# Side-chain replacements in a minibinder against an Aeribacillus sugar nucleotidyltransferase

The surface that the binder covered on this Aeribacillus sugar nucleotidyltransferase was formed mainly by a loop and short helix near the N-terminus and a longer helix near the C-terminus. It presented exposed backbone and many aromatic and aliphatic side chains, along with a few charged ones. The 94-residue minibinder met it with its first strand and a helix.

Target sequence: MKGVILAGGKGTRLKPFTNVINKHLLPVGKFPMICWPISRLKEAGIKDILIVTNEEHLPQFFKIIGNGESLNVNIQYTIQKEPNGIGDGVRKAEFFTNGDPFVLLLGDNIFEMNLSSFLKSFEKSGNEAQLFLKEVDEPSRYGVAFLDKEKKEITDLVEKPTYSKSNLCITGIYLYKPVVFHVLNEIKPSLRGEYEITDVNRKFLEKGTIGFSYVEGFWSDAGTYESWVDANLFAFHQINSKV

Starting binder sequence: MKYKEDDAIFAQYANFEVSGASVDIKIYIFKNKDKKKLDLIVNVEASDSEGNEKILDYEKTIPLKELKEELLKAMIEAFTFGVNFVLEVKKRLQ

The two are predicted to dock like this:
């Protein structure tokens, strides 16, 4: 199983800092933000990692992160030239994944849950996609999942709803089988011109081949000053727990 | 300072080099003698290829119960200091 990290966003909610440095290279504790999802992949036994970023920021990533040798992983890079959405970013990973199932992480997602058992379960399952859900206070910021709790099934997926009875955010943690690349050929750009990951996941919902898990423990998308400081406080507690 | 880096209970490091400016940010938290307090240390060293340099360096004792608020303030202050230096360098090179 391979790992794919998307690190192409502008980080507008962390301006003015992101006018100078890519959001995913801002610190969380002693490490760049992106090193935390890299560490989660490594913990899960994944050594082959692709980082998808833009041409402007690639030199910053290569200088700070390099080829992964110091982290005991193998890191490759590819470029998403146009900001055509998460789905387009995933498409850039097809050659790298080479027919293997993979973990997709958004580069700003900071979490403590170990993925290894979920990867093993997913490989053996009949599901073609797996989502990871977290209850949040502001569901309008996120893709949201609706559940039938008696059947333990996803009933709907809605991107950034204005109103939502569900508080279950779809985190930036995804598992996919290689069929996702065929599904990507079936979707069309949204009204804002982007290939939306929610539209990809809705195709799997229609097929009945999508599963979900809850994110246990800490999770933050680190997309605001508040969530960024929360991620740094999480790093603080990790150090104190080990001492 | 009077503390060893390895004794920090929290550390945040950032380094970035943009447009001929180099910025190095370090934020530490250490235990205080008073168990209800912490020592917060901020160091920012910014320089360019022309020999210009600016440094922000201080220590502050903070209440433990205010850790989140004080850390956020320190992060904003440290990064604002560094980014302003980078923007000043970019303006001079236009």
């Amino acid at each position: 199983m391979k790992g794919v990290i998307l690190a192409g966003g502008k980080g507008t909610r962390l301006k003015p800092f992101t006018n100078v440095i890519n959001k995913h290279l801002l610190p969380v504790g002693k490490f760049p933000m992106i090193c935390w999802p890299i560490s989660r992949l490594k913990e899960a036994g994944i050594k082959d990692i692709l980082i998808v970023t833009n041409e402007e920021h690639l030199p910053q990533f290569f200088k700070i992160i390099g080829n992964g040798e110091s982290l005991n992983v193998n890191i490759q890079y590819t470029i998403q030239k146009e900001p055509n959405g998460i789905g387009d970013g995933v498409r850039k990973a097809e050659f790298f994944t080479n027919g293997d199932p993979f973990v997709l992480l958004l580069g700003d997602n900071i979490f403590e849950m170990n993925l290894s058992s979920f990867l093993k379960s997913f490989e053996k399952s009949g599901n073609e996609a797996q989502l990871f859900l977290k209850e949040v206070d502001e569901p309008s910021r996120y893709g949201v999942a609706f559940l039938d709790k008696e059947k333990k099934e996803i009933t709907d997926l809605v991107e950034k709803p204005t109103y939502s009875k569900s508080n279950l955010c779809i985190t930036g943690i995804y598992l996919y089988k290689p069929v996702v690349f065929h599904v990507l050929n079936e979707i069309k750009p949204s009204l804002r011109g982007e290939y939306e990951i929610t539209d990809v996941n809705r195709k799997f919902l229609e097929k009945g081949t999508i599963g979900f898990s809850y994110v246990e423990g800490f999770w933050s998308d680190a997309g605001t000053y508040e969530s960024w400081v929360d991620a740094n406080l999480f790093a603080f507690h990790q150090i104190n727990s080990k001492v | 300072m009077k503390y060893k880096e390895d004794d920090a209970i929290f550390a945040q490091y950032a380094n970035f080099e943009v447009s001929g400016a180099s910025v190095d940010i370090k934020i530490y938290i250490f235990k205080n003698k008073d168990k209800k307090k912490l020592d917060l240390i901020v160091n920012v060293e910014a320089s360019d290829s022309e020999g210009n340099e600016k440094i922000l360096d201080y220590e502050k004792t903070i209440p433990l119960k205010e850790l989140k608020e004080e850390l956020l303030k320190a992060m904003i202050e440290a990064f604002t200091f560094g980014v302003n230096f980078v923007l000043e360098v970019k303006k001079r090179l236009q």

Each trial made one replacement in the best design so far and was judged against that design. All structures and effects described here were computed, and none was confirmed by experiment.

## 1. L71F

L71F placed an aromatic ring at Leu71 of the binder's helix, which had rested against the target's Val229. The variant was predicted to bind worse and was set aside. No reliable model of its complex emerged, but a rigid phenyl ring may have been too bulky for a space that suited leucine.

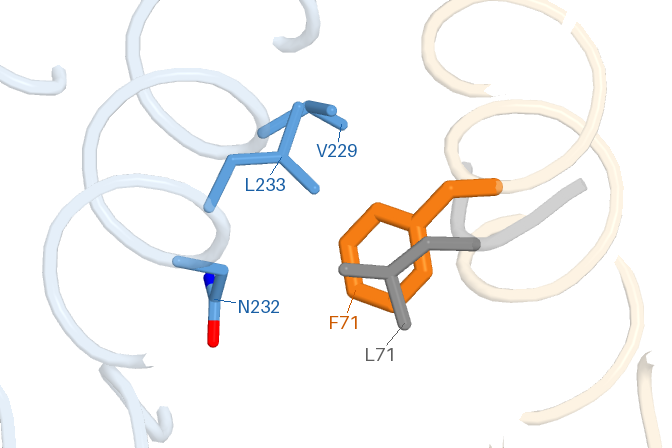
L71F is shown near the target's Val229, Asn232 and Leu233, with the old side chain in gray, the new one in orange and target residues in blue. Here and below, any dashes link polar atoms that lie close in one sampled model; only those that persist from model to model count as bonds in the text.

## 2. F79K

Phe79, on the binder's helix, lay against the target's Phe17, Leu26, Pro27 and Trp228, and F79K exchanged it for a flexible, positively charged side chain. Computed binding went down sharply. The binder could not be placed with confidence; presumably lysine lost the ring packing and brought a charge among nonpolar neighbors that could not compensate it.

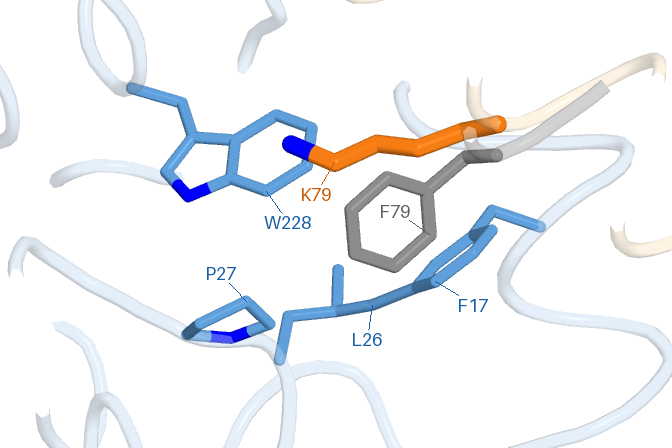
F79K is shown with the target's Phe17, Leu26, Pro27 and Trp228.

## 3. L72F

L72F enlarged the binder's Leu72, a helix residue touching the target's Tyr225 and Val229. This replacement was predicted to diminish binding. The resulting arrangement was too uncertain to interpret in detail, although any benefit from an aromatic partner for Tyr225 may have been outweighed by crowding.

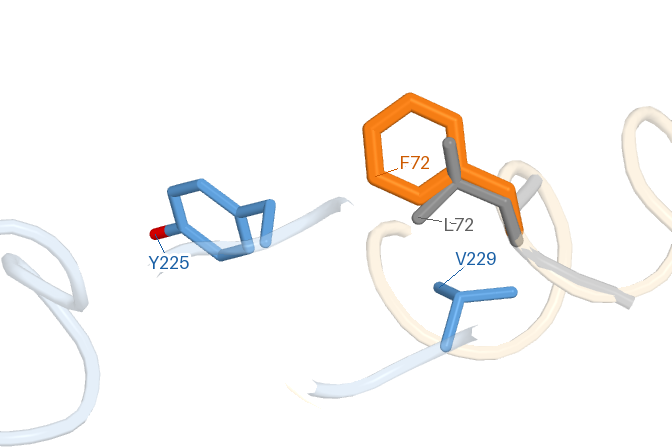
L72F is shown beside the target's Tyr225 and Val229.

## 4. F10L

On the binder's first strand, Phe10 contacted the target's Gly29, Asn232 and Phe236, spanning the loop and the C-terminal helix. F10L kept the position hydrophobic while removing its ring. The change was predicted to be harmful, and it left no dependable model of the complex. Leucine perhaps lacked the reach and flat face needed to cover both elements.

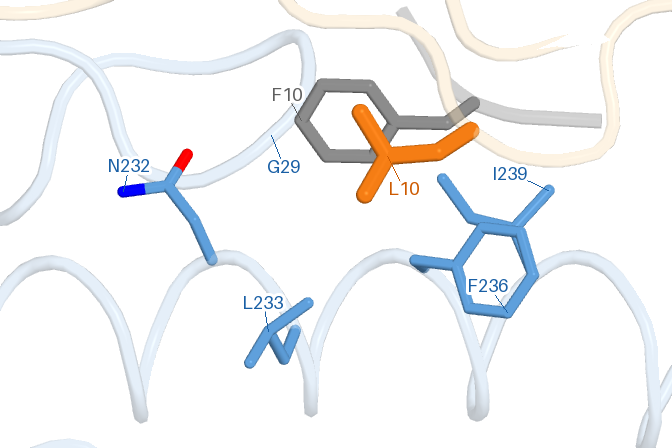
F10L is shown among the target's Gly29, Asn232, Leu233, Phe236 and Ile239.

## 5. F10T

F10T gave the same binder position, between the target's Gly29, Asn232 and Phe236, a small, polar, β-branched residue. This design was also predicted to bind worse, and its placement was again unresolved. Threonine generally suits strands, so the two results together suggested that the ring's packing mattered more than hydrophobicity or strand preference alone.

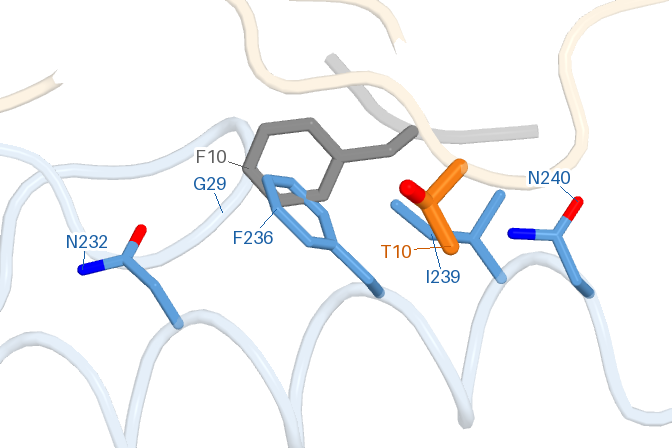
F10T is shown with the target's Gly29, Asn232, Phe236, Ile239 and Asn240.

## 6. F79H

F79H substituted a smaller, more polar ring for the binder's Phe79, in its site among the target's Phe17, Leu26, Pro27 and Trp228. Computed binding went up, and the variant became the best design so far. His79 retained the contacts with Phe17, Pro27 and Trp228 but no longer reached Leu26. Unlike lysine, histidine is flat and mostly uncharged at neutral pH, which may have preserved the packing. The contacts did not explain its advantage over phenylalanine.

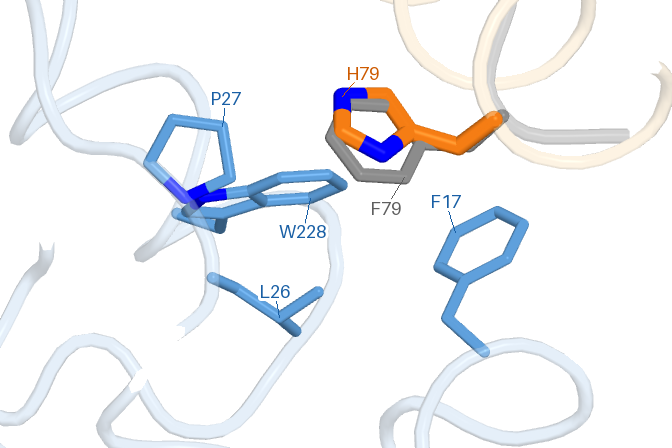
F79H is shown against the target's Phe17, Leu26, Pro27 and Trp228.

## 7. Q12F

The binder's Gln12, on the first strand, touched the target's Pro27 and Gly29 and formed a hydrogen bond with Asn232. Q12F traded its amide for a phenyl ring. The replacement was predicted to be severely damaging, and no credible bound arrangement was obtained. Phenylalanine cannot make a side-chain hydrogen bond to Asn232, and its bulk may also have kept the strand away from the loop.

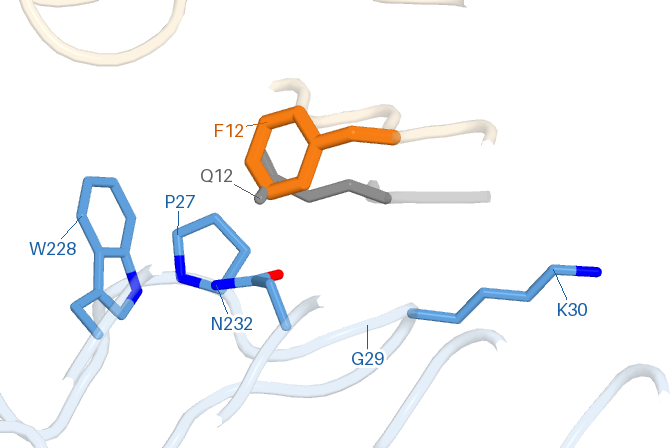
Q12F is shown near the target's Pro27, Gly29, Lys30, Trp228 and Asn232.

## 8. V86K

V86K introduced a lysine late in the binder's helix, where Val86 only grazed the target's Val20. The variant was predicted to bind much worse, with no trustworthy position on the target. So marginal a contact hardly accounted for the size of the loss. The charge may have been poorly accommodated near Val20, or it may have disturbed the binder's own packing.

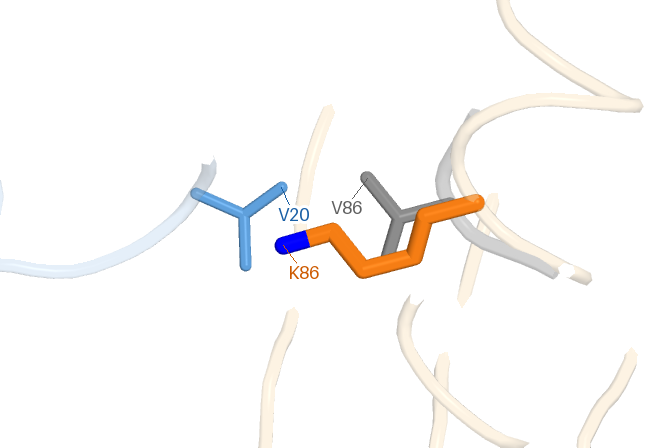
V86K is shown next to the target's Val20.

## 9. V18I

Val18 of the binder's first strand touched the target's Val20, and V18I lengthened it by one carbon. The replacement was predicted to be tolerated, with essentially no change in binding, and it was not carried forward. Ile18 reached the target's Ile21 as well as Val20, suggesting that there was room at this edge but little to gain from filling it.

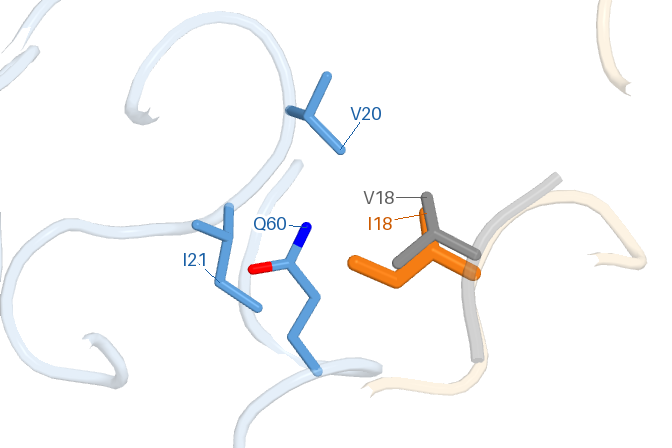
V18I is shown with the target's Val20, Ile21 and Gln60.

## 10. F16Y

F16Y added a hydroxyl group to the binder's Phe16, a strand residue then in contact with the target's Ile21. It was predicted to boost binding greatly, and it joined His79 in the best design so far. Tyr16 still lay against Ile21 and showed no new hydrogen bond to the target, so the contacts left the gain unexplained. A hydroxyl might have suited a partly exposed ring position, or helped the binder hold its shape.

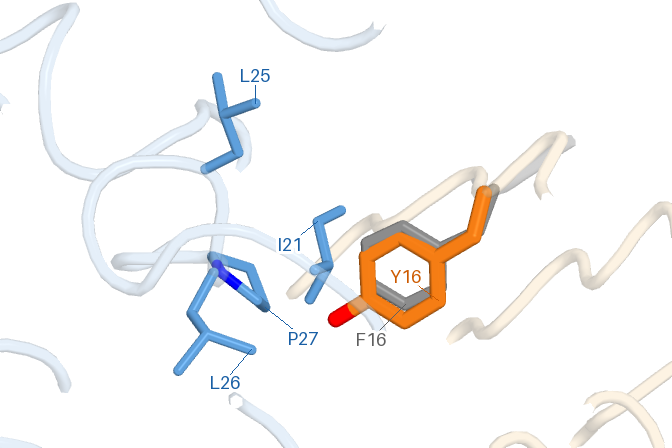
F16Y is shown near the target's Ile21, Leu25, Leu26 and Pro27.

## 11. Y13H

The binder's Tyr13 made a main-chain hydrogen bond with the target's Gly29 and leaned on Lys30. Y13H reduced the size of its ring. Computed binding went down, although His13 preserved both interactions. A main-chain bond does not require a particular side chain, so the difference may have come from tyrosine's broader cover of Lys30 or its stronger preference for strands.

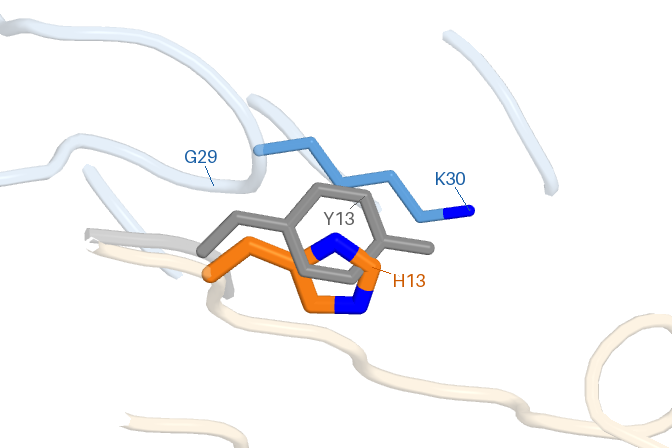
Y13H is shown beside the target's Gly29 and Lys30.

## 12. K68Y

Lys68, on the binder's helix, formed salt bridges with the target's Glu226 and Asp230 while lying along Val229 and Leu233. K68Y replaced it with an uncharged aromatic residue, which was predicted to be very harmful.

Tyr68 hydrogen-bonded to Asp230 and to the backbone of Glu226, and touched both of these and Val229, but not Leu233. Elsewhere, the binder's Phe10 gained contact with Leu233 and its Leu67 lost it, while its Ala11 and Gln12 lost packing against the target's Lys30 and Gly29, respectively. Neutral hydrogen bonds were apparently a poor substitute for a positive charge between two carboxylates.

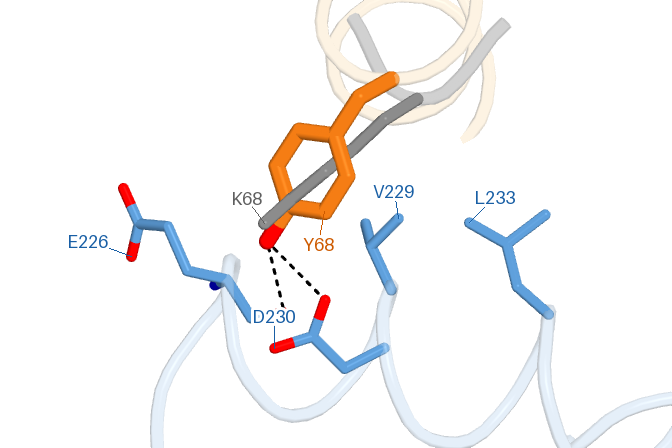
K68Y is shown with the target's Glu226, Val229, Asp230 and Leu233.

## 13. K68H

K68H put histidine in place of the same binder lysine, with its salt bridges to the target's Glu226 and Asp230 and its packing on Val229 and Leu233. Here too, computed binding fell steeply. His68 touched Val229 and hydrogen-bonded to Asp230, but made neither salt bridge and missed Leu233. As with tyrosine, the likely deficit was a charged group on a flexible chain long enough to serve both acids.

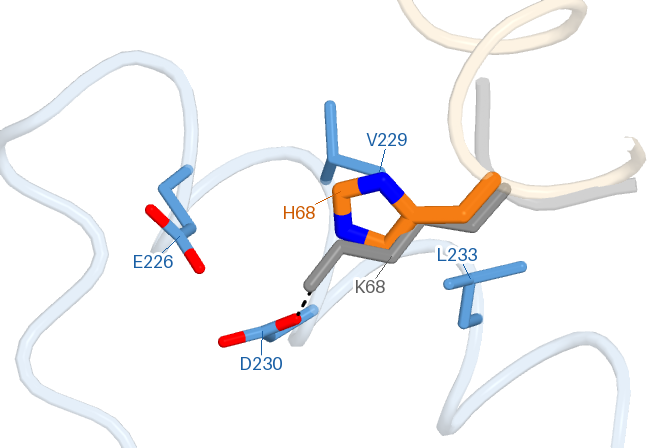
K68H is shown against the target's Glu226, Val229, Asp230 and Leu233.

## 14. L67F

L67F enlarged the binder's Leu67, a helix residue that met the target's Leu233 and Phe236. The design was predicted to bind far worse. Phe67 kept only the Leu233 contact, and the binder's Phe10 also came to touch that residue. The binder's Lys68 lost its salt bridge to Glu226, and its Ala11 and Gln12 lost packing against the target's Lys30 and Gly29. These scattered changes suggested that the ring had shifted the binder's seating.

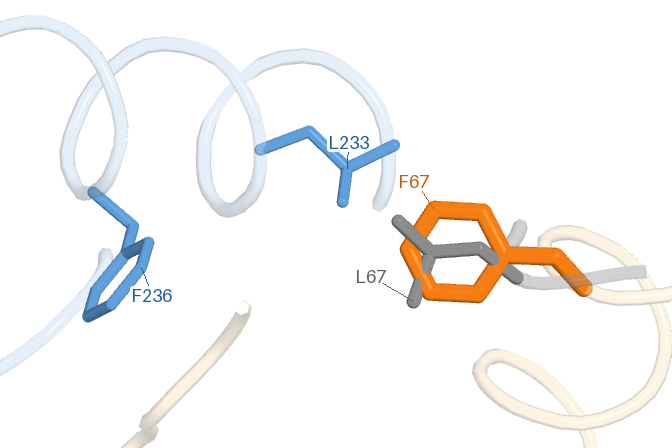
L67F is shown beside the target's Leu233 and Phe236.

## 15. I9L

Ile9, on the binder's first strand, rested on the target's Phe236. I9L moved the branch in its side chain without altering its size. The replacement was predicted to be advantageous and was added to His79 and Tyr16 in the best design so far. Leu9 had the same partner, so the contacts offered no explanation, though its shape may have fitted the ring more closely.

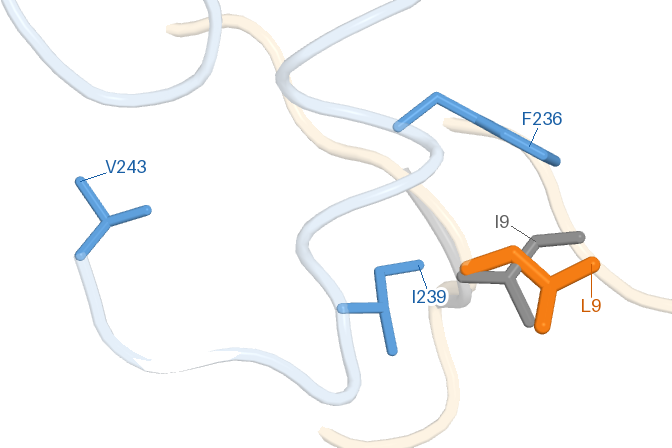
I9L is shown near the target's Phe236, Ile239 and Val243.

## 16. L71F

L71F was tried in the updated binder, where Leu71 touched both Val229 and Leu233 of the target. It was predicted to diminish binding markedly. This time the complex could be interpreted: Phe71 had left both aliphatic partners and lay against the target's Asn232. Together with the first trial, this suggested that the ring did not fit the leucine's space in either background.

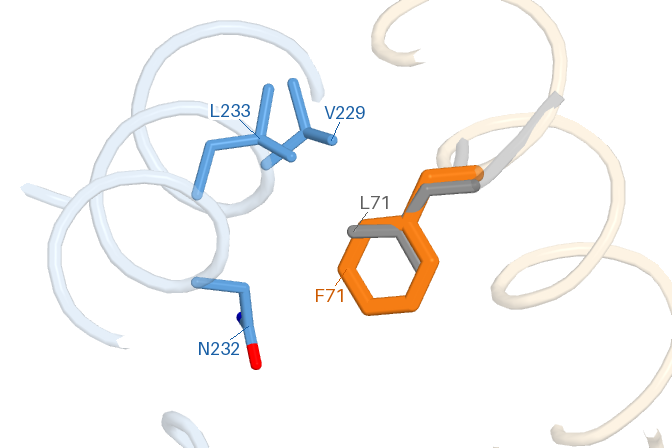
L71F is shown in the updated binder with the target's Val229, Asn232 and Leu233.

## 17. Y13H

Y13H was likewise revisited, with the binder's Tyr13 still bonded through its main chain to the target's Gly29 and touching Lys30. The variant was again predicted to bind worse. His13 kept both interactions, and the binder's Ile76 gained contact with the target's Phe17. However, the binder's Ala11 lost its main-chain bond to Lys30, its Phe10 left Gly29, and its Ile29, on the second strand, left Phe236. Tyrosine may therefore have helped to steady the strand against the loop.

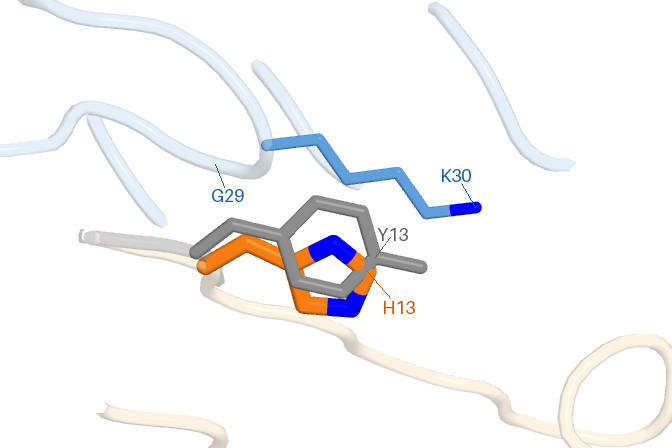
Y13H is shown in the updated binder with the target's Gly29 and Lys30.

## The final design and what the target favored

The best design overall carried I9L+F16Y+F79H. It was predicted to bind much better than the starting design, and its interface was modelled with confidence.

Final binder sequence: MKYKEDDALFAQYANYEVSGASVDIKIYIFKNKDKKKLDLIVNVEASDSEGNEKILDYEKTIPLKELKEELLKAMIEAHTFGVNFVLEVKKRLQ

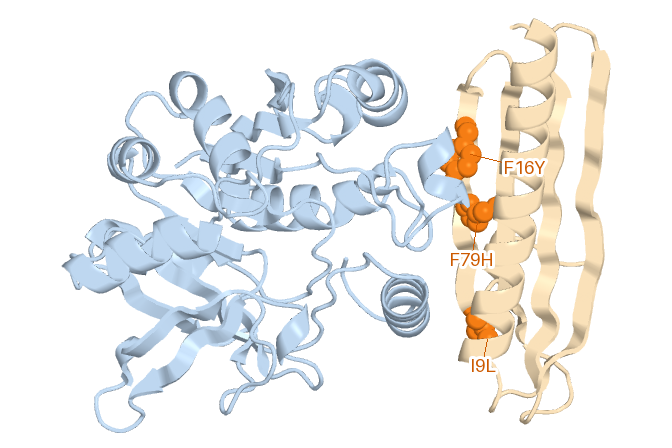
The final complex is shown with the target in pale blue, the binder in pale orange and the side chains that differ from the start as orange spheres.

Along the target's loop, the predictions favored a strand that paired with the backbone of Lys30 and Gly29 through binder residues Ala11 and Tyr13. The preferred binder side chains there were leucine at 9 against Phe236, phenylalanine at 10 spanning loop and helix, glutamine at 12 for Asn232, and tyrosine at both 13 and 16. Position 18 accepted valine or isoleucine.

On the binder's helix, they favored leucines at 67, 71 and 72 against the target's C-terminal helix, and lysine at 68 for Glu226 and Asp230. A compact ring, histidine, did best at 79 among the target's Phe17, Pro27 and Trp228, and valine was preferred to lysine at 86. The binder's Met75 and Val83, and the salt bridge from its Glu17 to the target's Lys63, also contributed contacts but were never varied.

The predictions argued against phenylalanine at binder positions 12, 67, 71 and 72, lysine at 79 and 86, smaller residues at 10 and 13, and loss of the charge at 68. Every computed gain came from a modest change in shape or polarity that added no new partner at the replaced position.